Interviewer: What surface does this antibody Fv cover on its target, the DUF3906 domain-containing protein from Paenibacillus?

Designer: It covers a helix and nearby loops, where acidic side chains mingle with hydrophobic ones. All structures and outcomes here come from comparing predicted interfaces, with nothing measured.

Interviewer: The target sequence is: MEMSSVYLYRLEAATASHTLDCVVVASSEEEAFAQAEVLMDKGMMGMEWNELSIVEKKRISKGAGYVFVKKLP

The starting Fv is: VH: EVQLVQSGAEVKKPGSSVKVSCKASGGTFSRGHFNWVRQAPGQGLEWMGGIIRGYGTANYAQKFQGRVTITADESTSTAYMELSSLRSEDTAVYFCARRYSIRGKLSYIWGQGTMVTVSS VL: QSVLTQPPSASGTPGLRVTISCSGSSSNIGSNYVNWYQHLPGTAPKLLIHSNNKRPSGVPDRFSGSKSGTSASLAISGLQSEDEADYYCAAWDSSLNAQVFGGGTKLTVL

Folding the sequences together gives this model.
Amino acid sequence: MEMSSVYLYRLEAATASHTLDCVVVASSEEEAFAQAEVLMDKGMMGMEWNELSIVEKKRISKGAGYVFVKKLP
Amino acid sequence: EVQLVQSGAEVKKPGSSVKVSCKASGGTFSRGHFNWVRQAPGQGLEWMGGIIRGYGTANYAQKFQGRVTITADESTSTAYMELSSLRSEDTAVYFCARRYSIRGKLSYIWGQGTMVTVSS
Amino acid sequence: QSVLTQPPSASGTPGLRVTISCSGSSSNIGSNYVNWYQHLPGTAPKLLIHSNNKRPSGVPDRFSGSKSGTSASLAISGLQSEDEADYYCAAWDSSLNAQVFGGGTKLTVL
Repeated sequence: MEMSSVYLYRLEAATASHTLDCVVVASSEEEAFAQAEVLMDKGMMGMEWNELSIVEKKRISKGAGYVFVKKLP
Repeated sequence: EVQLVQSGAEVKKPGSSVKVSCKASGGTFSRGHFNWVRQAPGQGLEWMGGIIRGYGTANYAQKFQGRVTITADESTSTAYMELSSLRSEDTAVYFCARRYSIRGKLSYIWGQGTMVTVSS
Repeated sequence: QSVLTQPPSASGTPGLRVTISCSGSSSNIGSNYVNWYQHLPGTAPKLLIHSNNKRPSGVPDRFSGSKSGTSASLAISGLQSEDEADYYCAAWDSSLNAQVFGGGTKLTVL
């Protein structure tokens, strides 16, 4: 693992009506959970979420990213 | 481990204010949500307000808008609820409650409650 | 008045099953998770169920929750005398931008 290793984490969670994807930059799983919780609490305006889990991580480098495939309504 | 300890009982006169404290120990104070809930004698639980998730600003039940102020002090890991213009119907036990998570698993914990008696 | 509607009381016989209902609307139970709290007077309330049907660690599996449409239910099987308490449902209400509670149900174990 790189000493200044910084990763692009993808986390998943759910609300009563939606599934959520949250992407954060962090250097540890503990940090990734913490950052994702803050972002989701901001974005959900009080709506409850649960089952937050880390599902992917990638080393930060040029071109790193995720593709999210969403089904149209 | 994670605990909420509230300030002691208070007796207040109508028209005055009360400020109840809720000290968090264990866990990270900078994350999670704090809510204030009261219970008047013979009544159910009533939400007064809380810190809005993700923003760090307070949100209040309409009934208490203008009379309640909810704040937090990071340096002491303490949340506060101040209720002004007290009336006898504000006699109640006041609870703080916190939502927190560890590795994405949520939990809620409650303080022991603070009795506030408003009497003339 | 409470935004969520619960029966004010319920009773059950030791060893049997009791259910407690909670009725809400599309802006609360219909679109948000339901939590259930047990409250023994003189103590702090305790979370029994979160996210409609999930038990936190330390809560016996005889407690269960469910949700259908804008209504929720708490079920207690194998009823025990220590289950005598007040029970509250709660949910976020997206139109009020507030947490809402039921009026509470006083459970008596006979």

Numbering runs sequentially along each chain. Antibody residues are marked heavy or light, and the rest belong to the target. What does heavy S101M do?

Designer: Heavy Ser101, in CDR-H3, hydrogen bonds to Glu37. The variant comes out behind the starting design in the prediction. Methionine reaches Glu37, Trp49, Asn50 and Glu51, and its backbone bonds to Glu37, but heavy Leu106 loses Trp49 and light Ser51 no longer rests against Asn50. The longer side chain may gain its contacts at its neighbours' expense.

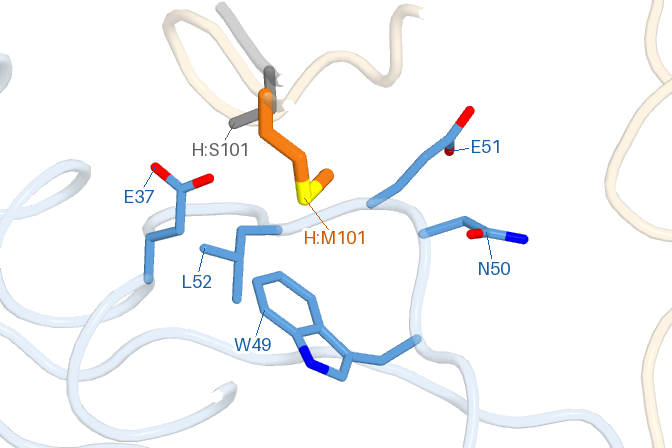
Heavy S101M is shown near Glu37, Trp49 and Glu51, with the old side chain gray, the new one orange and target residues blue. The close-ups each come from a single predicted structure, whose polar contacts are dashed; a bond that most other predictions lack is treated as absent in the text.

Interviewer: And heavy Y55F?

Designer: Heavy Tyr55, in CDR-H2, only grazes Lys42. The prediction puts the variant about level with the incumbent, the best design so far. Phenylalanine settles against Lys42 to no clear benefit, and the hydroxyl seems dispensable.

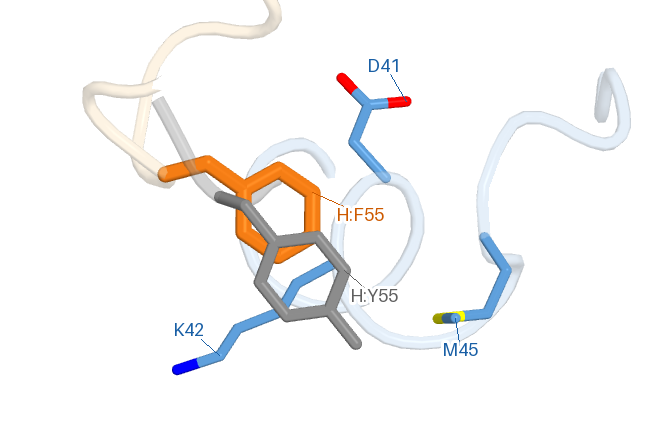
Heavy Y55F is shown with Asp41, Lys42 and Met45.

Interviewer: What about heavy S101V?

Designer: This again replaces the serine that bonds to Glu37. It comes out far behind in the prediction, and the complex cannot be placed reliably. Valine lacks the hydroxyl and branches close to the backbone, so it may crowd the loop without offering methionine's reach.

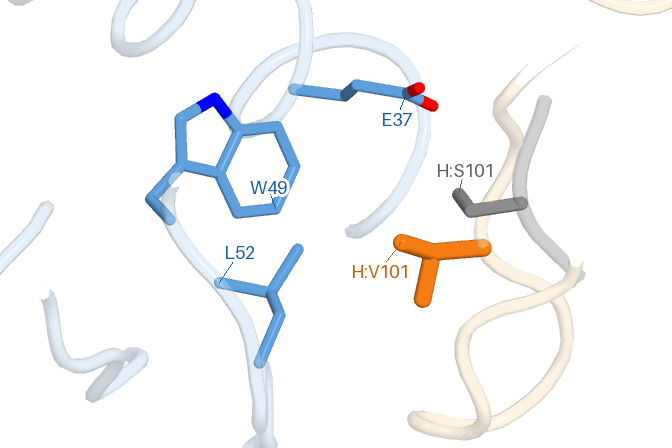
Heavy S101V is shown with Glu37, Trp49 and Leu52.

Interviewer: How does heavy G54A fare?

Designer: Heavy Gly54, in CDR-H2, just brushes Val38 on the helix. The variant comes out ahead in the prediction and becomes the incumbent. Alanine's methyl group rests against Val38, probably filling a small hydrophobic gap.

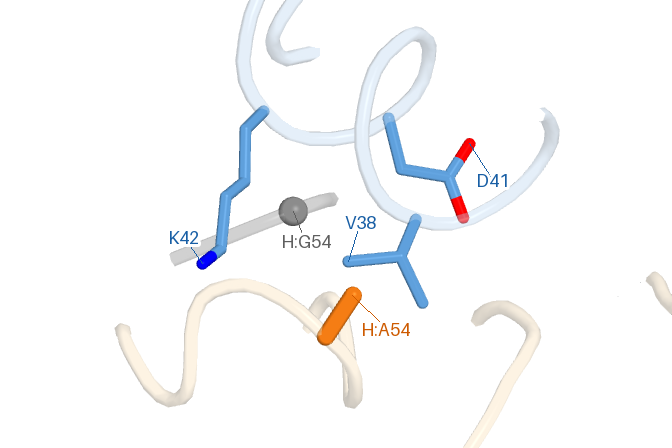
Heavy G54A is shown with Val38, Asp41 and Lys42.

Interviewer: What happens with heavy G104V?

Designer: Heavy Gly104, in CDR-H3, lightly touches Phe33, Glu51 and Leu52. In the prediction, valine lands far behind, with no dependable binding arrangement. The loop may need glycine's small size or its freedom to adopt unusual backbone angles.

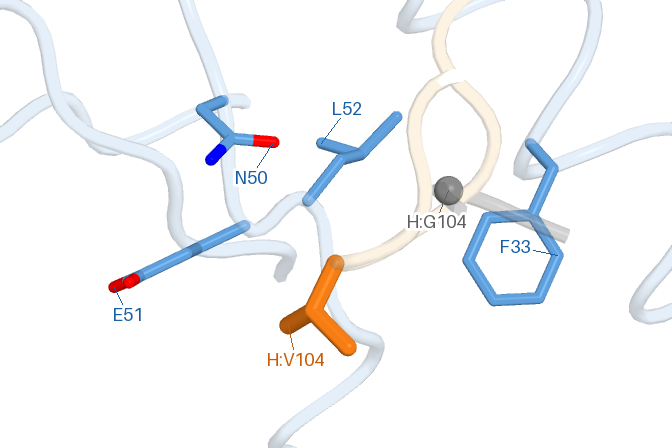
Heavy G104V is laid onto the earlier design's pose beside Phe33, Glu51 and Leu52.

Interviewer: And heavy G104N?

Designer: It replaces the same glycine beside Phe33, Glu51 and Leu52, and it too comes out far behind in the prediction. Asparagine bonds to the backbone of Glu51 and Leu52, and heavy Arg99 to that of Trp49. However, heavy Arg31 loses Val38, heavy His33 its bond to Asp41, and heavy Tyr55 its contact with Met45. Making room for a side chain seems to disturb the fit along the helix.

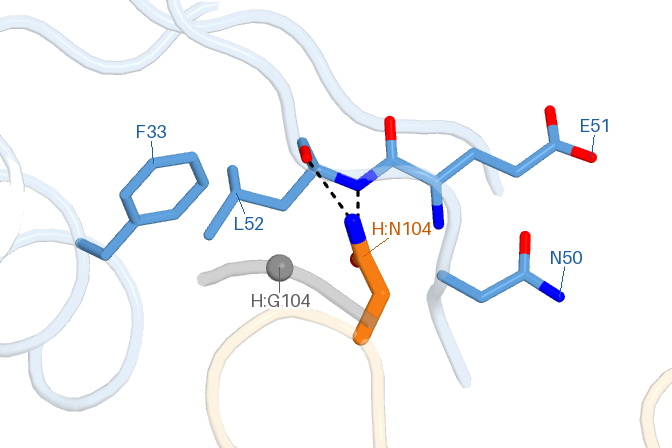
Heavy G104N is shown with Phe33, Glu51 and Leu52.

Interviewer: What do light N32H, N35D and S51Y do together?

Designer: Light Asn32 skims Ala16 and Met47, light Asn35 hydrogen bonds to Glu48, and light Ser51 bonds to and rests against Asn50. The variant falls far behind in the prediction, and its placement is uncertain. Aspartate could repel Glu48, and tyrosine could crowd Asn50, but no single edit can be blamed.

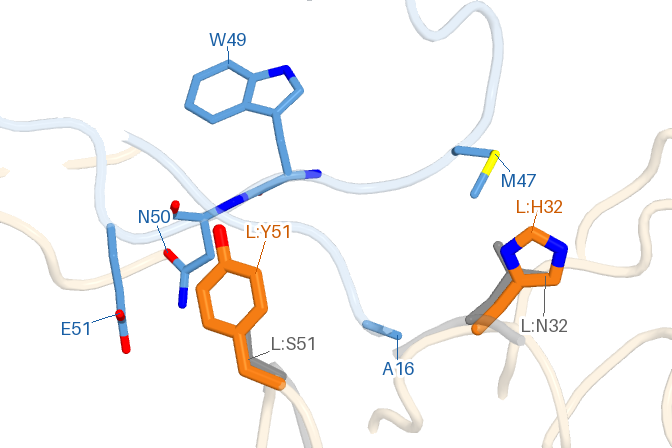
Light S51Y and N32H are laid onto the earlier design's pose near Ala16, Met47 and Asn50.

Interviewer: What about heavy R31K?

Designer: Heavy Arg31, in CDR-H1, lies along Ala34, Glu37 and Val38 and forms a salt bridge with Glu37. Lysine comes out behind in the prediction. It touches only Glu37, without the bridge. New bonds to the Trp49 and Leu52 backbone appear elsewhere, while contacts with Met45 and Met47 drop away. Positive charge alone apparently cannot replace arginine's reach and broad guanidinium group.

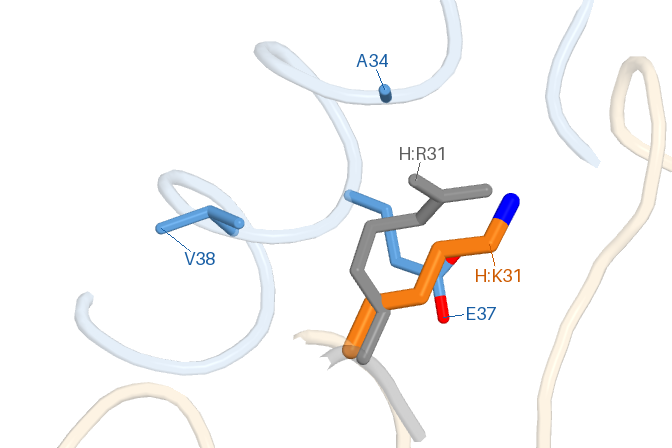
Heavy R31K is shown with Ala34, Glu37 and Val38.

Interviewer: And heavy R31Y?

Designer: This replaces the same arginine, bridged to Glu37 and lying across the helix. The prediction places it behind the incumbent. Tyrosine covers Ala34 and Val38 but loses Glu37. Heavy Gly104 gains a backbone bond to Leu52, while heavy Ile52 and Tyr55 leave Met45. Arginine probably suits this spot because it supplies both packing and charge pairing.

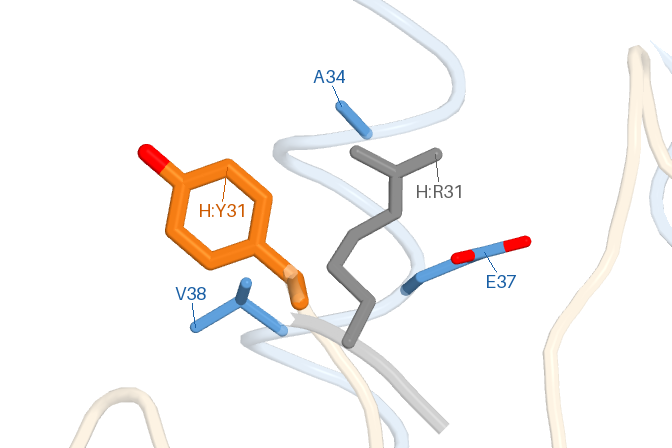
Heavy R31Y is shown with Ala34, Glu37 and Val38.

Interviewer: What does heavy S101M do now that heavy Ala54 is present?

Designer: Heavy Ser101 still bonds to Glu37. This time the variant comes out ahead in the prediction and takes over as incumbent. Methionine lies against Glu37 and Trp49, and bonds form from heavy Arg99 to the Trp49 backbone, from the heavy Gly104 backbone to Leu52, and from the heavy Leu106 backbone to Glu51. These apparently outweigh the lost contacts of heavy Arg99 with Asp41, heavy Leu106 with Trp49, and heavy Tyr108 with Glu48. The contacts don't explain how heavy Ala54 would reverse the earlier result.

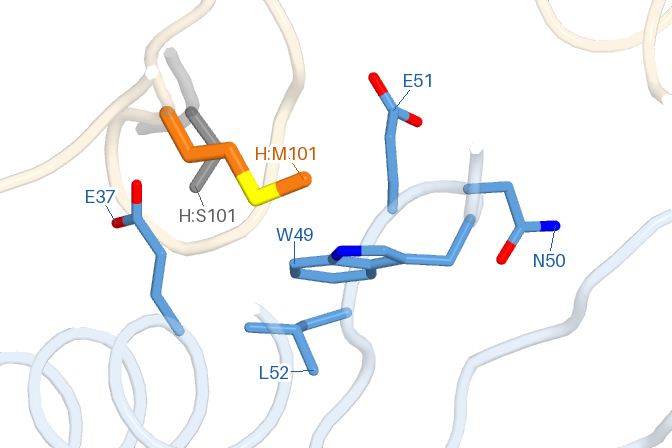
Heavy S101M is shown with Glu37, Trp49, Glu51 and Leu52.

Interviewer: How about heavy G104L, K105S and S107E together?

Designer: Heavy Gly104 bonds backbone to backbone with Leu52, heavy Lys105 grazes Glu51, and heavy Ser107 has no consistent contact. The variant comes out far behind in the prediction, without a trustworthy pose. Losing the glycine could be enough, though making the loop more negative beside an acidic surface may also hurt.

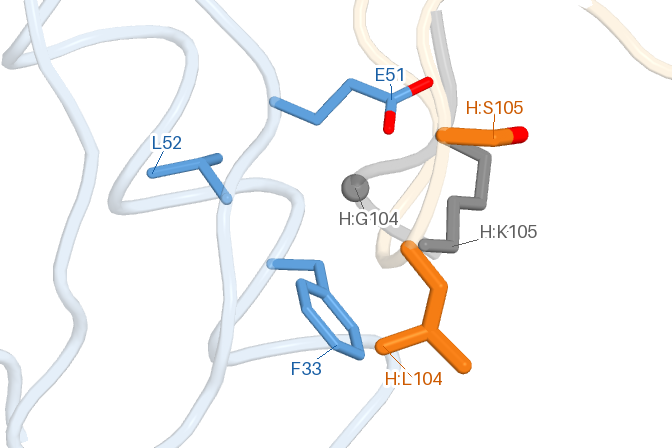
Heavy G104L and K105S are laid onto the earlier design's pose near Phe33, Glu51 and Leu52.

Interviewer: What of heavy L106K and Y108I with light N32M?

Designer: Heavy Leu106 rests against Glu51 and bonds to it through the backbone. Heavy Tyr108 now lacks a steady contact, and light Asn32 brushes Ala16. The prediction puts this variant ahead, so all three edits enter the incumbent. Lysine keeps the Glu51 contacts and adds a salt bridge to Glu48 and a bond to the Trp49 backbone. Heavy Arg99 trades that backbone for bridges to Glu37 and Asp41. Heavy Ile108 and light Met32 add no contacts, so lysine's fit to the acidic loop is the likeliest explanation, though it is not isolated.

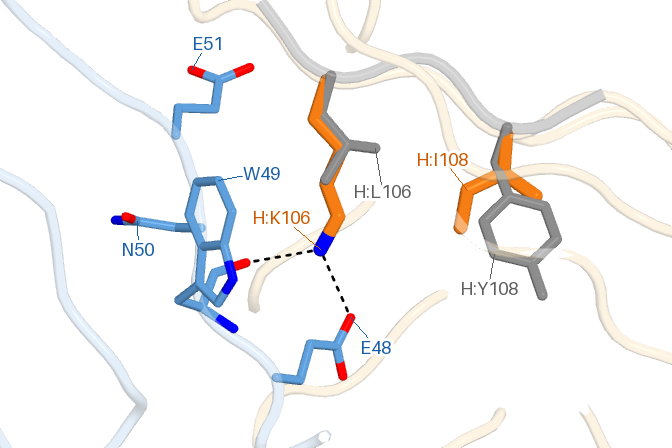
Heavy L106K and Y108I are shown with Glu48, Trp49 and Glu51.

Interviewer: What does light Y33P do?

Designer: Light Tyr33, in CDR-L1, spans Ala14 to Ala16 and Glu48 to Asn50, hydrogen bonding to Asn50 and the backbone of Ala14 and Thr15. Proline ends up far behind in the prediction, with no convincing docked arrangement. It probably cannot span both stretches of the target, and it may also distort the antibody loop.

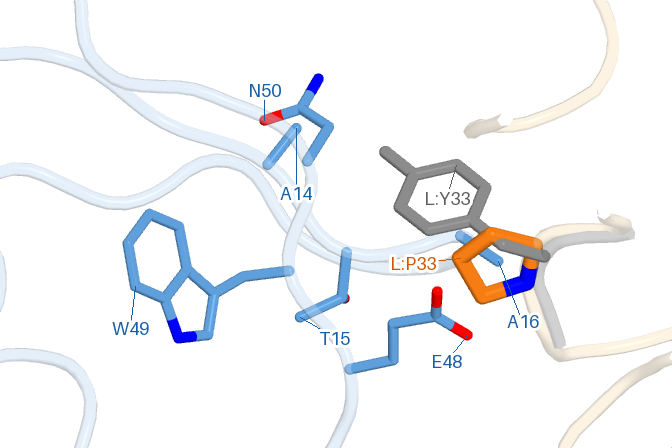
Light Y33P is laid onto the earlier design's pose near Ala14, Thr15, Trp49 and Asn50.

Interviewer: And heavy Y55F on this incumbent?

Designer: Heavy Tyr55 now sits against Met45. The variant again comes out about even in the prediction, so tyrosine stays. Phenylalanine keeps that contact, suggesting that the ring provides it.

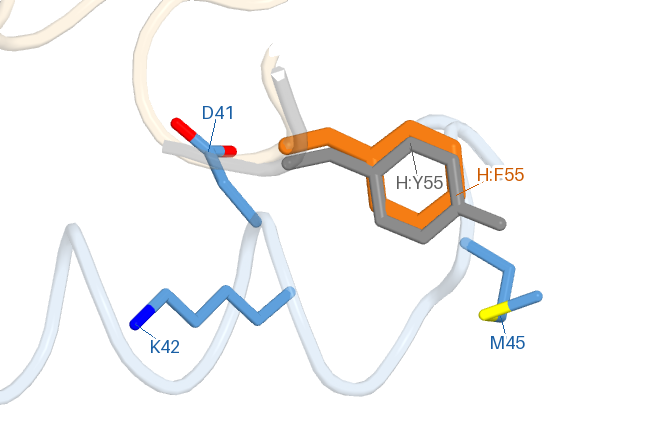
Heavy Y55F is shown beside Asp41, Lys42 and Met45.

Interviewer: What about heavy G104A?

Designer: The backbone of heavy Gly104 bonds to that of Leu52. The variant comes out far behind in the prediction and finds no reliable placement. Even a methyl group seems too much, which fits a tight approach or a backbone shape that favors glycine.

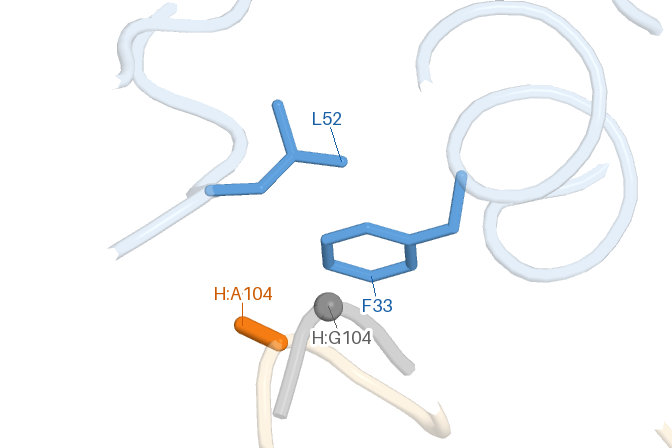
Heavy G104A is laid onto the earlier design's pose beside Phe33 and Leu52.

Interviewer: And light S31E?

Designer: Light Ser31, in CDR-L1, makes only glancing contact with Ala16. The prediction is essentially unchanged, and the incumbent stands. Glutamate is just as peripheral, so its charge probably has little to act on.

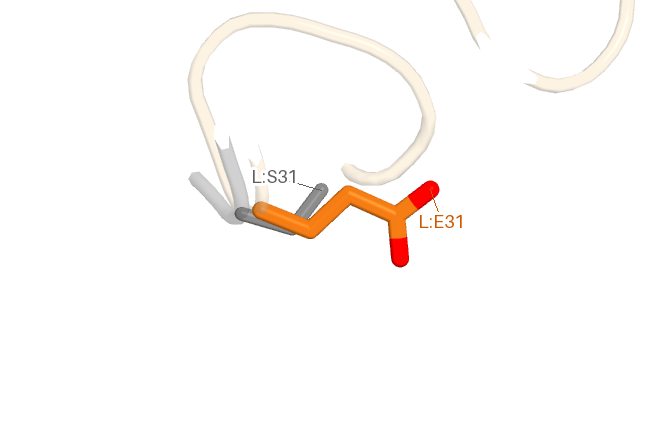
Light S31E is shown with no target residue close enough to be drawn.

Interviewer: What happens with heavy M101S and K106L plus light M32N?

Designer: These restore starting residues. Heavy Met101 touches Glu37, Trp49 and Glu51, heavy Lys106 engages Glu48, Trp49 and Glu51, and light Met32 skims Ala16. The variant comes out behind in the prediction. Serine regains its Glu37 bond, leucine only brushes Trp49 and Asn50, and asparagine still skims Ala16. Despite some new contacts with Trp49, Asn50 and Glu51 elsewhere, heavy Arg99 loses its salt bridges and heavy Gly32 its backbone bond to Glu37. This supports the replaced residues as a group, probably through better charge pairing.

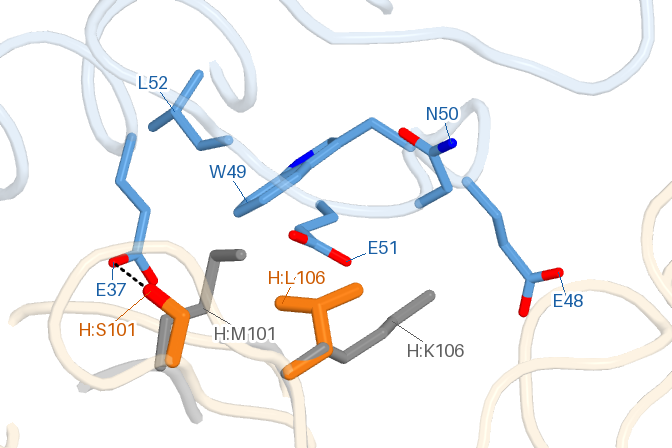
Heavy M101S and K106L are shown with Glu37, Glu48, Trp49 and Glu51.

Interviewer: Which design is best overall?

Designer: The incumbent carrying heavy G54A, S101M, L106K and Y108I with light N32M. It comes out far ahead of the start in the prediction, with a confidently modelled interface.

Its sequence is: VH: EVQLVQSGAEVKKPGSSVKVSCKASGGTFSRGHFNWVRQAPGQGLEWMGGIIRAYGTANYAQKFQGRVTITADESTSTAYMELSSLRSEDTAVYFCARRYMIRGKKSIIWGQGTMVTVSS VL: QSVLTQPPSASGTPGLRVTISCSGSSSNIGSMYVNWYQHLPGTAPKLLIHSNNKRPSGVPDRFSGSKSGTSASLAISGLQSEDEADYYCAAWDSSLNAQVFGGGTKLTVL

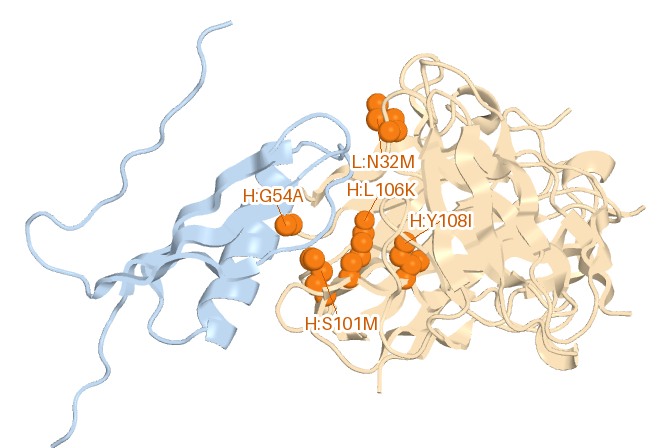
The whole final complex is shown with the target pale blue, the binder pale orange and side chains that differ from the start as orange spheres.

Interviewer: So what does this target want from a binder?

Designer: The predictions favor positive side chains that reach its acids: heavy Arg31 at Glu37, heavy Arg99 at Glu37 and Asp41, heavy Arg103 at Glu29, heavy Lys105 at Glu51 and heavy Lys106 at Glu48. Heavy His33 and light Asn35 add hydrogen bonds to Asp41 and Glu48.

They also favor alanine at heavy 54 against Val38, either tyrosine or phenylalanine at heavy 55 against Met45, and light Tyr33 spanning the target's loops. Flexible methionine suits heavy 101 beside Trp49, though its advantage appears only with heavy Ala54 present.

Above all, they favor glycine at heavy 104, its backbone against Leu52. They argue against any side chain tried there, valine at heavy 101, lysine or tyrosine at heavy 31, and proline at light 33. Added negative charge near the target's acids also looks risky, although that evidence comes only from combined edits.